Client: The target is general transcription factor II-I repeat domain-containing protein 1: GSSGSSGLREQVQDLFNKKYGEALGIKYPVQVPYKRIKSNPGSVIIEGLPPGIPFRKPCTFGSQNLERILAVADKIKFTVTRPFQGLIPKPDESGPSSG

The starting nanobody is: QVQLQESGGGLVQPGGSLRLSCTASESLSRIFSIGWYRQISGKERELVARINIVRNTIDYSDSVKGRFTITRDNTKNTVYLQMNSLKRGDTAVYYCNAQIIRSGRLEDIWGQGTQVTVSS

Predicted starting complex, target first:
């Protein structure tokens, strides 16, 4: 059959969302905001990833790396250090407008 | 739908004080965090002070530590920003911001903004 890496990607995504929710101080998963973390280096610190594996969207990993991440799930810790700055709308636009 | 109502801005002399208020249309216990950002003319909006309701923690920007104090009144669903020892550099539009979690995402809600002008 196929590599099965799509199922592994979902499992790692769920793991990261759970760890992010824990870093926010809640007991349920919250979607990791990968673009905003990339735009705000140091805003969220991720520790406990296997050696040589950078923090990235799970869809960018092959199955071998996904399995290595899952094998150390209990060691992975997210820490929120600063509020995101990339969520601030411009003053001359509608303040409640989202996108 | 959570809405934020701000008040308390105005004109004040350097060294003066103002108190901003932000009232949420729903209980603060339903909100992840709430606080204040400001936009100084010609600059991007920046954090001033924020209460993380879930963790019961407070963050201040370095530029306002010791001069500004954020507090909350859960019975009125209101947060206050006490701004003391105001400087001309504090002149800005101040925006209340709340973060809620909807459909598994952390989303922002913004007030309309209130002008604070520090001028002699």
């Amino acid at each position: 059959g196929s590599s099965g890496s799509s199922g592994l990607r979902e499992q790692v995504q769920d793991l990261f969302n759970k760890k992010y929710g824990e870093a926010l101080g809640i007991k349920y998963p919250v979607q990791v905001p990968y673009k905003r973390i990339k735009s705000n280096p140091g805003s969220v610190i991720i520790e406990g990833l296997p050696p040589g594996i950078p923090f990235r969207k799970p869809c960018t990993f092959g199955s071998q790396n996904l399995e290595r991440i899952l094998a150390v799930a209990d060691k992975i810790k997210f820490t929120v250090t600063r509020p995101f700055q990339g969520l601030i709308p411009k003053p001359d636009e509608s303040g409640p407008s989202s996108g | 739908q959570v809405q934020l109502q701000e008040s308390g801005g105005g004109l004040v002399q350097p060294g003066g004080s103002l108190r901003l208020s932000c009232t949420a249309s729903e209980s603060l216990s339903r909100i992840f965090s709430i606080g204040w950002y400001r936009q100084i003319s010609g600059k991007e909006r920046e954090l001033v002070a924020r209460i993380n309701i879930v963790r019961n923690t407070i963050d201040y920007s370095d530029s306002v530590k010791g001069r500004f104090t954020i507090t909350r009144d859960n019975t009125k669903n209101t947060v206050y920003l006490q701004m003391n020892s105001l400087k001309r550099g504090d002149t800005a539009v101040y925006y209340c911001n709340a973060q809620i979690i909807r459909s598994g995402r952390l989303e922002d809600i913004w007030g309309q903004g209130t002008q604070v002008t520090v001028s002699s």

Consultant: Every structure and outcome here is a computed prediction, with nothing measured experimentally.

Client: Numbering sequentially along each chain, what does N52M in the nanobody's CDR2 do?

Consultant: The starting design has no reliably modelled position on the target, so N52 has no known partners. The predicted effect is negative, and the variant's position is just as uncertain.

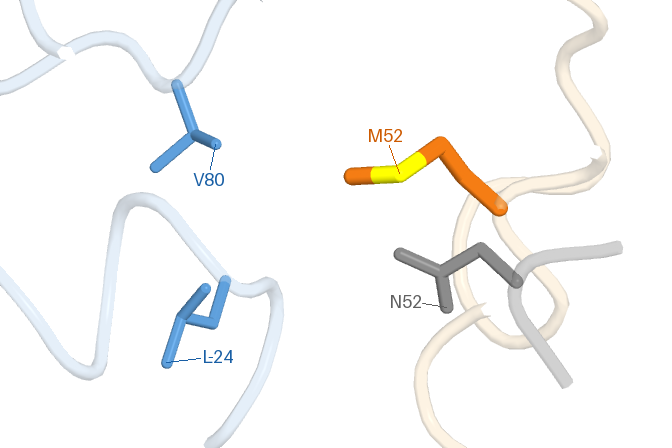
N52M near target L24 and V80, with the old side chain gray, the new one orange and target residues blue. Each close-up shows one of several predicted models, with close polar atoms joined by dashes; the text follows the consensus of the predictions, so the two can differ.

Client: What about D108T in CDR3?

Consultant: D108 likewise has no dependable contacts. The variant comes out behind in the prediction, with no settled pose to explain why.

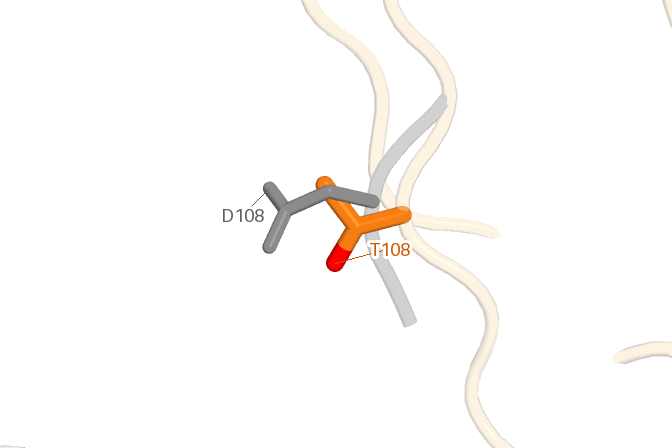
D108T, with the old binder overlaid on the new pose and no target residue near enough to draw.

Client: And I101F+D108E, both in CDR3?

Consultant: Neither original residue has an established partner. Predicted binding is reduced, the placement stays uncertain, and neither substitution can be singled out.

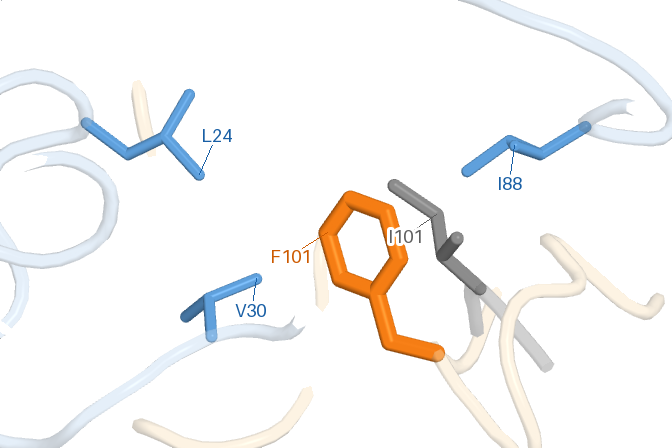
I101F near target L24, V30 and I88, with the old binder overlaid on the new pose.

Client: How does R50Y+G104R fare?

Consultant: R50 in CDR2 and G104 in CDR3 also start without known contacts. This is a predicted gain, and the variant becomes the parent. A credible pose emerges: Y50 rests against target P83, while R104 lies against target Y28 and forms a backbone-to-backbone hydrogen bond with target Q31. Aromatic rings stack well on proline, and arginine on tyrosine, so either substitution could contribute.

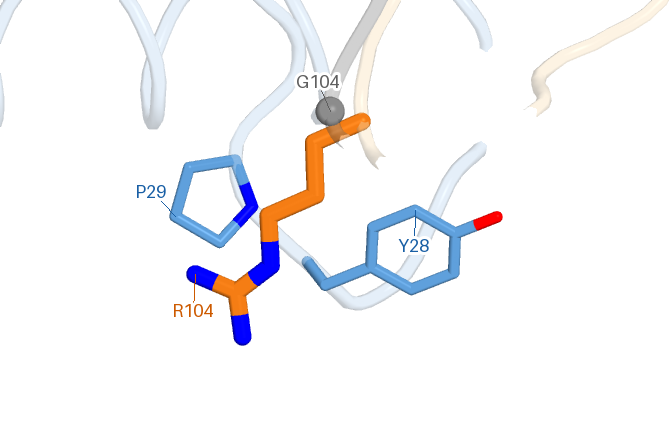
G104R beside target Y28 and P29.

Client: What does D108E do on this parent?

Consultant: D108 forms a salt bridge with target R36. The substitution is expected to hurt, and the pose becomes unreliable. The charge is preserved, so the longer side chain may fit this particular parent less well.

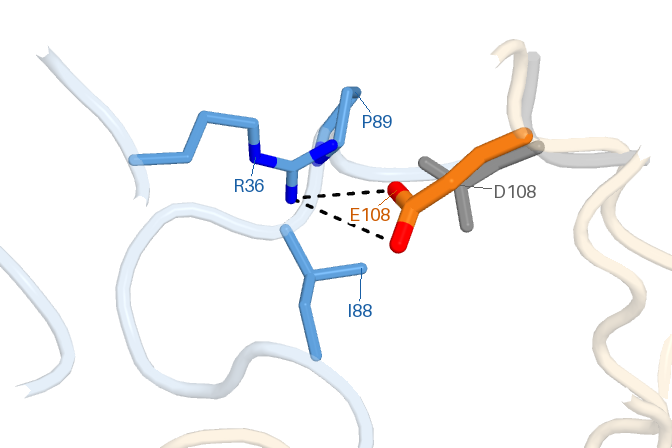
D108E with target R36, I88 and P89.

Client: And R105I in CDR3?

Consultant: R105 touches target Q31 and hydrogen-bonds to it. Predicted binding is essentially unchanged, so the parent stays. Isoleucine keeps the contact without the hydrogen bond, suggesting that the bond adds little.

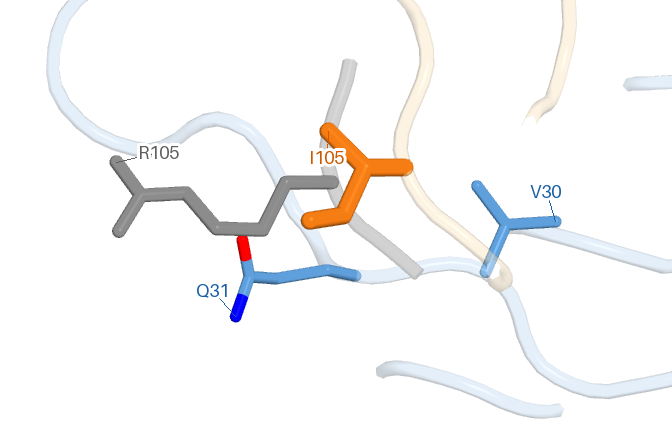
R105I beside target V30 and Q31.

Client: What happens with N52M in this background?

Consultant: N52 only grazes target V80. The variant comes out ahead in the prediction and is the new parent. M52 lies along target V80, T81, R82 and P83, and the pose shifts. Binder Y37 and Q99 gain hydrogen bonds to the backbones of target G86 and F84 respectively, and binder R45 reaches target I88, while binder L47 leaves target Q85. Flexible, nonpolar methionine probably covers this stretch better than asparagine, but apparently only with R50Y+G104R present, given its earlier predicted loss.

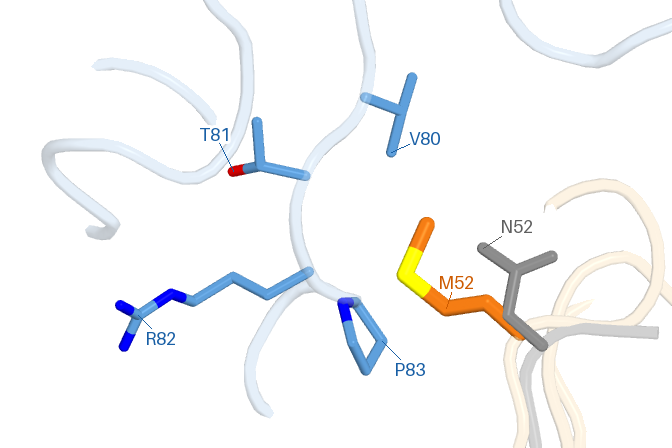
N52M with target V80, T81, R82 and P83.

Client: What about I101V+D108E?

Consultant: I101 nestles among target L24, I26, Y28 and V30. D108 pairs with target R36, touches G86 and L87, and hydrogen-bonds to the L87 backbone. Predicted binding is about level, so neither substitution is kept. V101 loses L24, E108 retains only its contact with L87, and the bond from binder Y37 disappears. The contacts do not explain why these losses cost so little.

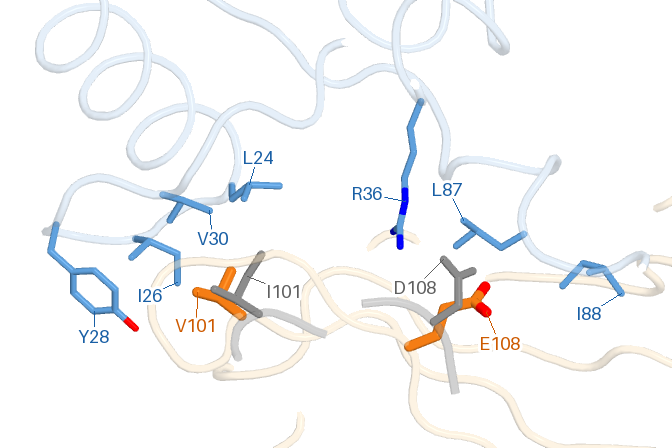
I101V+D108E with target L24, I26, Y28, V30, R36, L87 and I88.

Client: And Q99W+D108S in CDR3?

Consultant: Q99 hydrogen-bonds to the target's F84 backbone, and D108 holds R36, G86 and L87. The result is a large predicted loss. The pose shifts, with W99 against target P83, F84 and Q85, and S108 just brushing Q85. Binder R55 also approaches the like-charged target K77. Added bulk and lost polar bonds are both plausible causes.

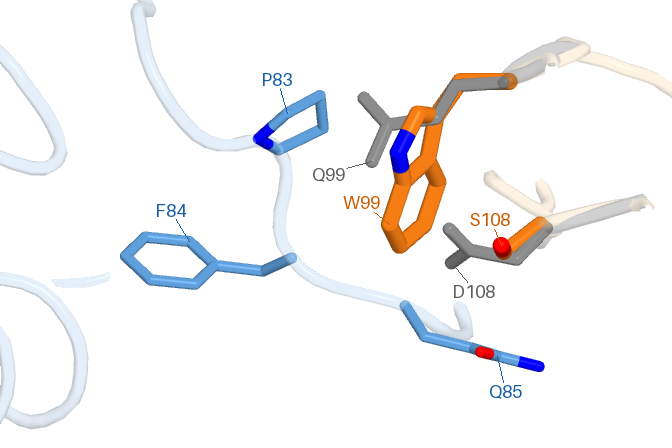
Q99W+D108S with target P83, F84 and Q85, the old binder overlaid on the new pose.

Client: How about V54P+I101L?

Consultant: V54 in CDR2 touches target L24, part of the hydrophobic patch around I101. Predicted binding is sharply reduced, and no dependable pose remains. Proline may distort CDR2, or leucine's different branching may suit the patch poorly.

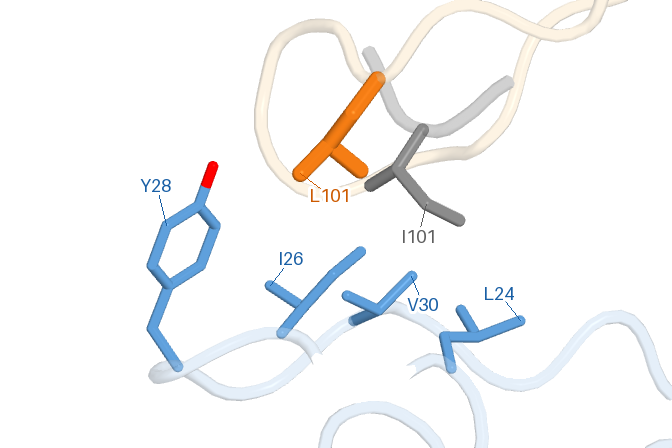
I101L with target L24, I26, Y28 and V30.

Client: What does I101D do?

Consultant: It replaces the isoleucine lying against target L24, I26, Y28 and V30. The predicted effect is negative. D101 touches and hydrogen-bonds to Y28 but loses the aliphatic partners, and the pose moves. A charged group is probably a poor match for this greasy surface.

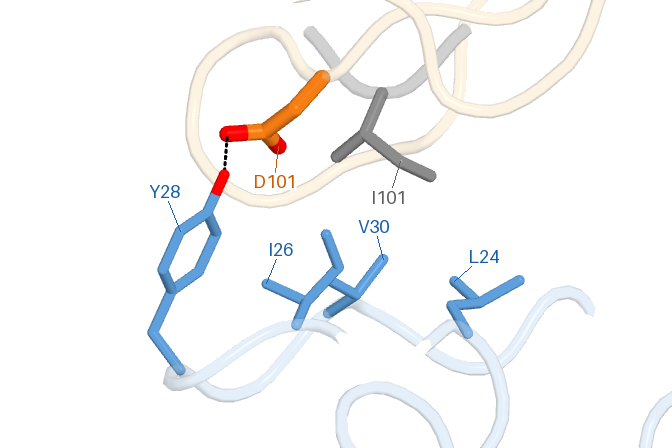
I101D with target L24, I26, Y28 and V30.

Client: And Y50R+R105I?

Consultant: Y50 sits against target P83, and R105 bonds to target Q31. The variant falls far behind in the prediction, without a trustworthy pose. R105I was neutral on an earlier parent, so losing the ring at 50 is the likelier cause, though it is not isolated here.

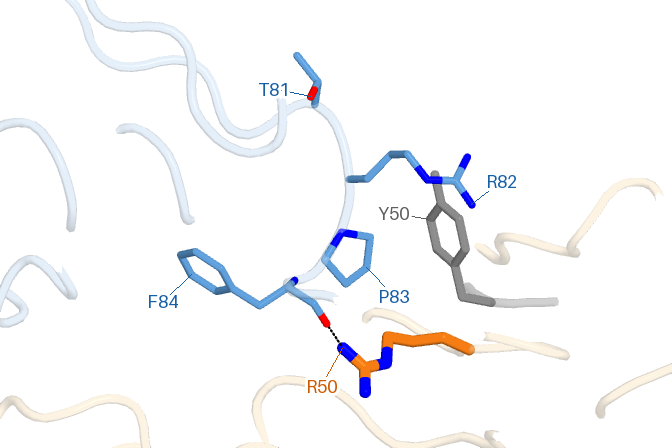
Y50R with target T81, R82, P83 and F84.

Client: What about M52R+D108E?

Consultant: M52 covers target V80 through P83, and D108 pairs with target R36. The pair is expected to hurt considerably, and the binder's placement becomes uncertain. Arginine would put a positive charge near target R82, a plausible problem, although D108E may contribute.

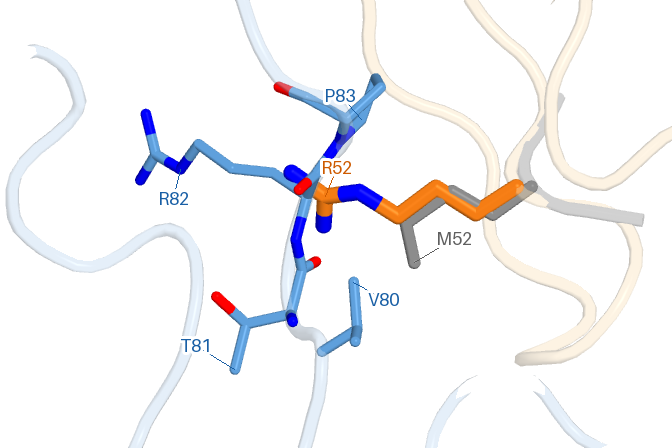
M52R with target V80, T81, R82 and P83, the variant overlaid on the earlier design's pose.

Client: How does S33R in CDR1 fare?

Consultant: S33 makes only glancing contact with target P83. The predicted effect is strongly negative, leaving no reliable pose. A long, charged side chain may be hard to accommodate beside that proline.

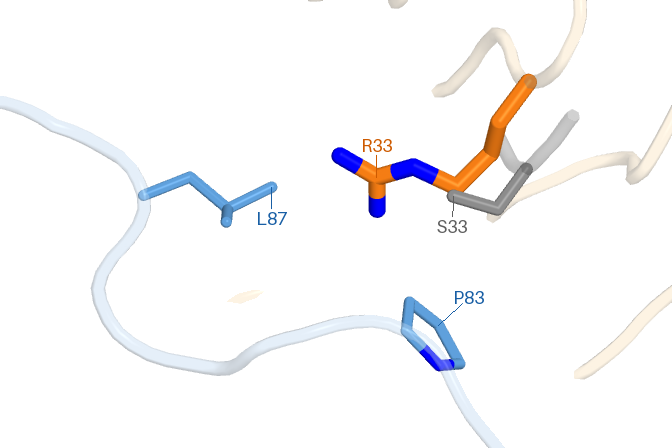
S33R with target P83 and L87.

Client: And R104G?

Consultant: R104 lies against target Y28, hydrogen-bonds to the P29 backbone and pairs its own backbone with that of Q31. Predicted binding is reduced. Glycine keeps only the Q31 bond, and the pose shifts, costing binder R45 and Q99 their contacts with target I88 and F84. The arginine side chain therefore seems to help seat CDR3.

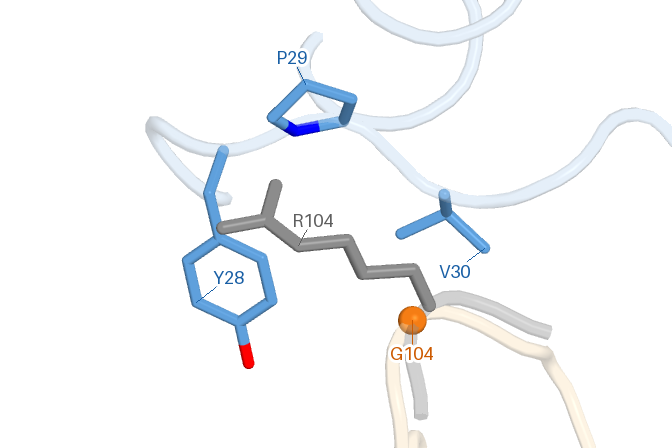
R104G with target Y28, P29 and V30.

Client: What about S33L+Y50F?

Consultant: S33 skims target P83, and Y50 rests on it. The prediction shows no real change, and the parent stays. L33 now meets P83, F50 touches R82 and P83, and binder R55 loses its bond to the target's V80 backbone. The tyrosine hydroxyl looks dispensable, and position 33 seems to accept some nonpolar bulk.

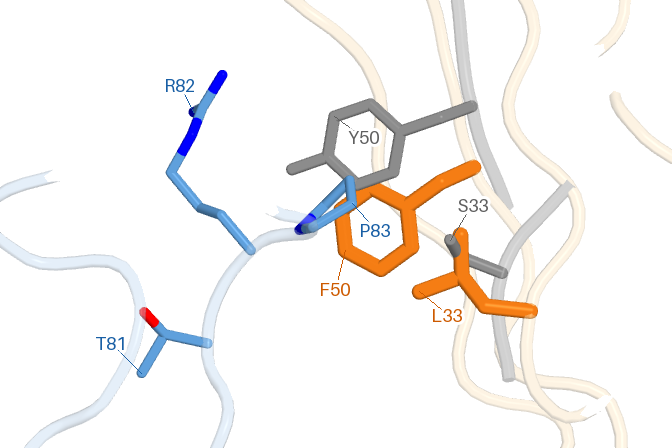
S33L+Y50F with target T81, R82 and P83.

Client: And V54K+D108E?

Consultant: V54 touches target L24, while D108 engages target R36, G86 and L87. Predicted binding is greatly improved, and both substitutions are kept. K54 hydrogen-bonds to the target's G25 backbone, and E108 preserves the aspartate's contacts, including the salt bridge. Binder F32 gains target P83 as M52 leaves V80. Lysine's reach to the backbone may matter, since other variants containing D108E show no predicted gain, but V54K is never tested alone.

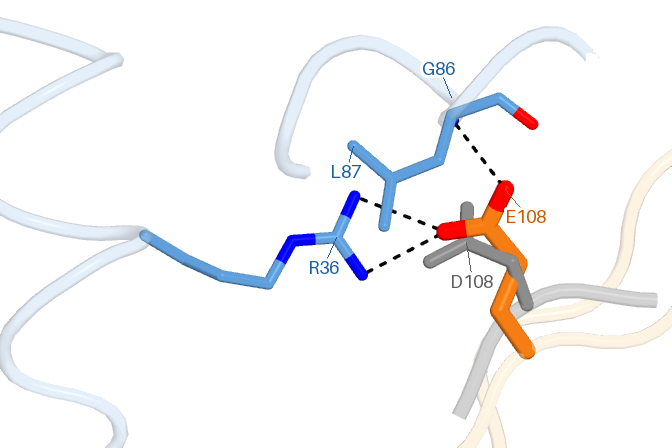
D108E with target R36, G86 and L87.

Client: Which design is best overall?

Consultant: The one carrying R50Y+N52M+V54K+G104R+D108E, which has a confidently modelled interface and comes out far ahead of the start in the prediction: QVQLQESGGGLVQPGGSLRLSCTASESLSRIFSIGWYRQISGKERELVAYIMIKRNTIDYSDSVKGRFTITRDNTKNTVYLQMNSLKRGDTAVYYCNAQIIRSRRLEEIWGQGTQVTVSS

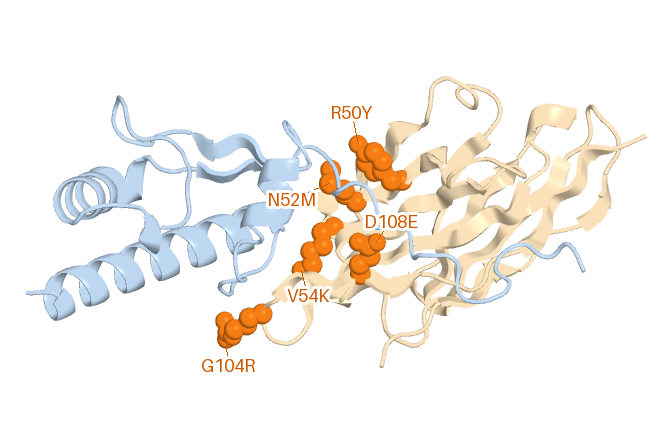
The final complex, with the target pale blue, the binder pale orange and side chains that differ from the start as orange spheres.

Client: What does this target want from a binder?

Consultant: The predictions favor nonpolar cover for two patches. Around target P83, that means an aromatic ring at binder position 50 and methionine at 52, supported by F32 and an uncharged residue at 33. Against target L24, I26, Y28 and V30, it means isoleucine, or perhaps valine, at 101.

Around these patches, they favor arginine at 104 against target Y28, an acidic residue at 108 facing target R36, and lysine at 54 together with glutamate at 108. Binder Y37, R55, Q99 and W110 hydrogen-bond to the target's backbone between V80 and L87, while position 105 appears more forgiving.

The predictions argue against arginine at 33, aspartate at 101 and glycine at 104. Arginine at 50 or 52, Q99W+D108S and V54P+I101L also look unfavorable, though that evidence comes from paired substitutions. Background matters too, since N52M and D108E each bring a predicted loss in one setting yet belong to the best design.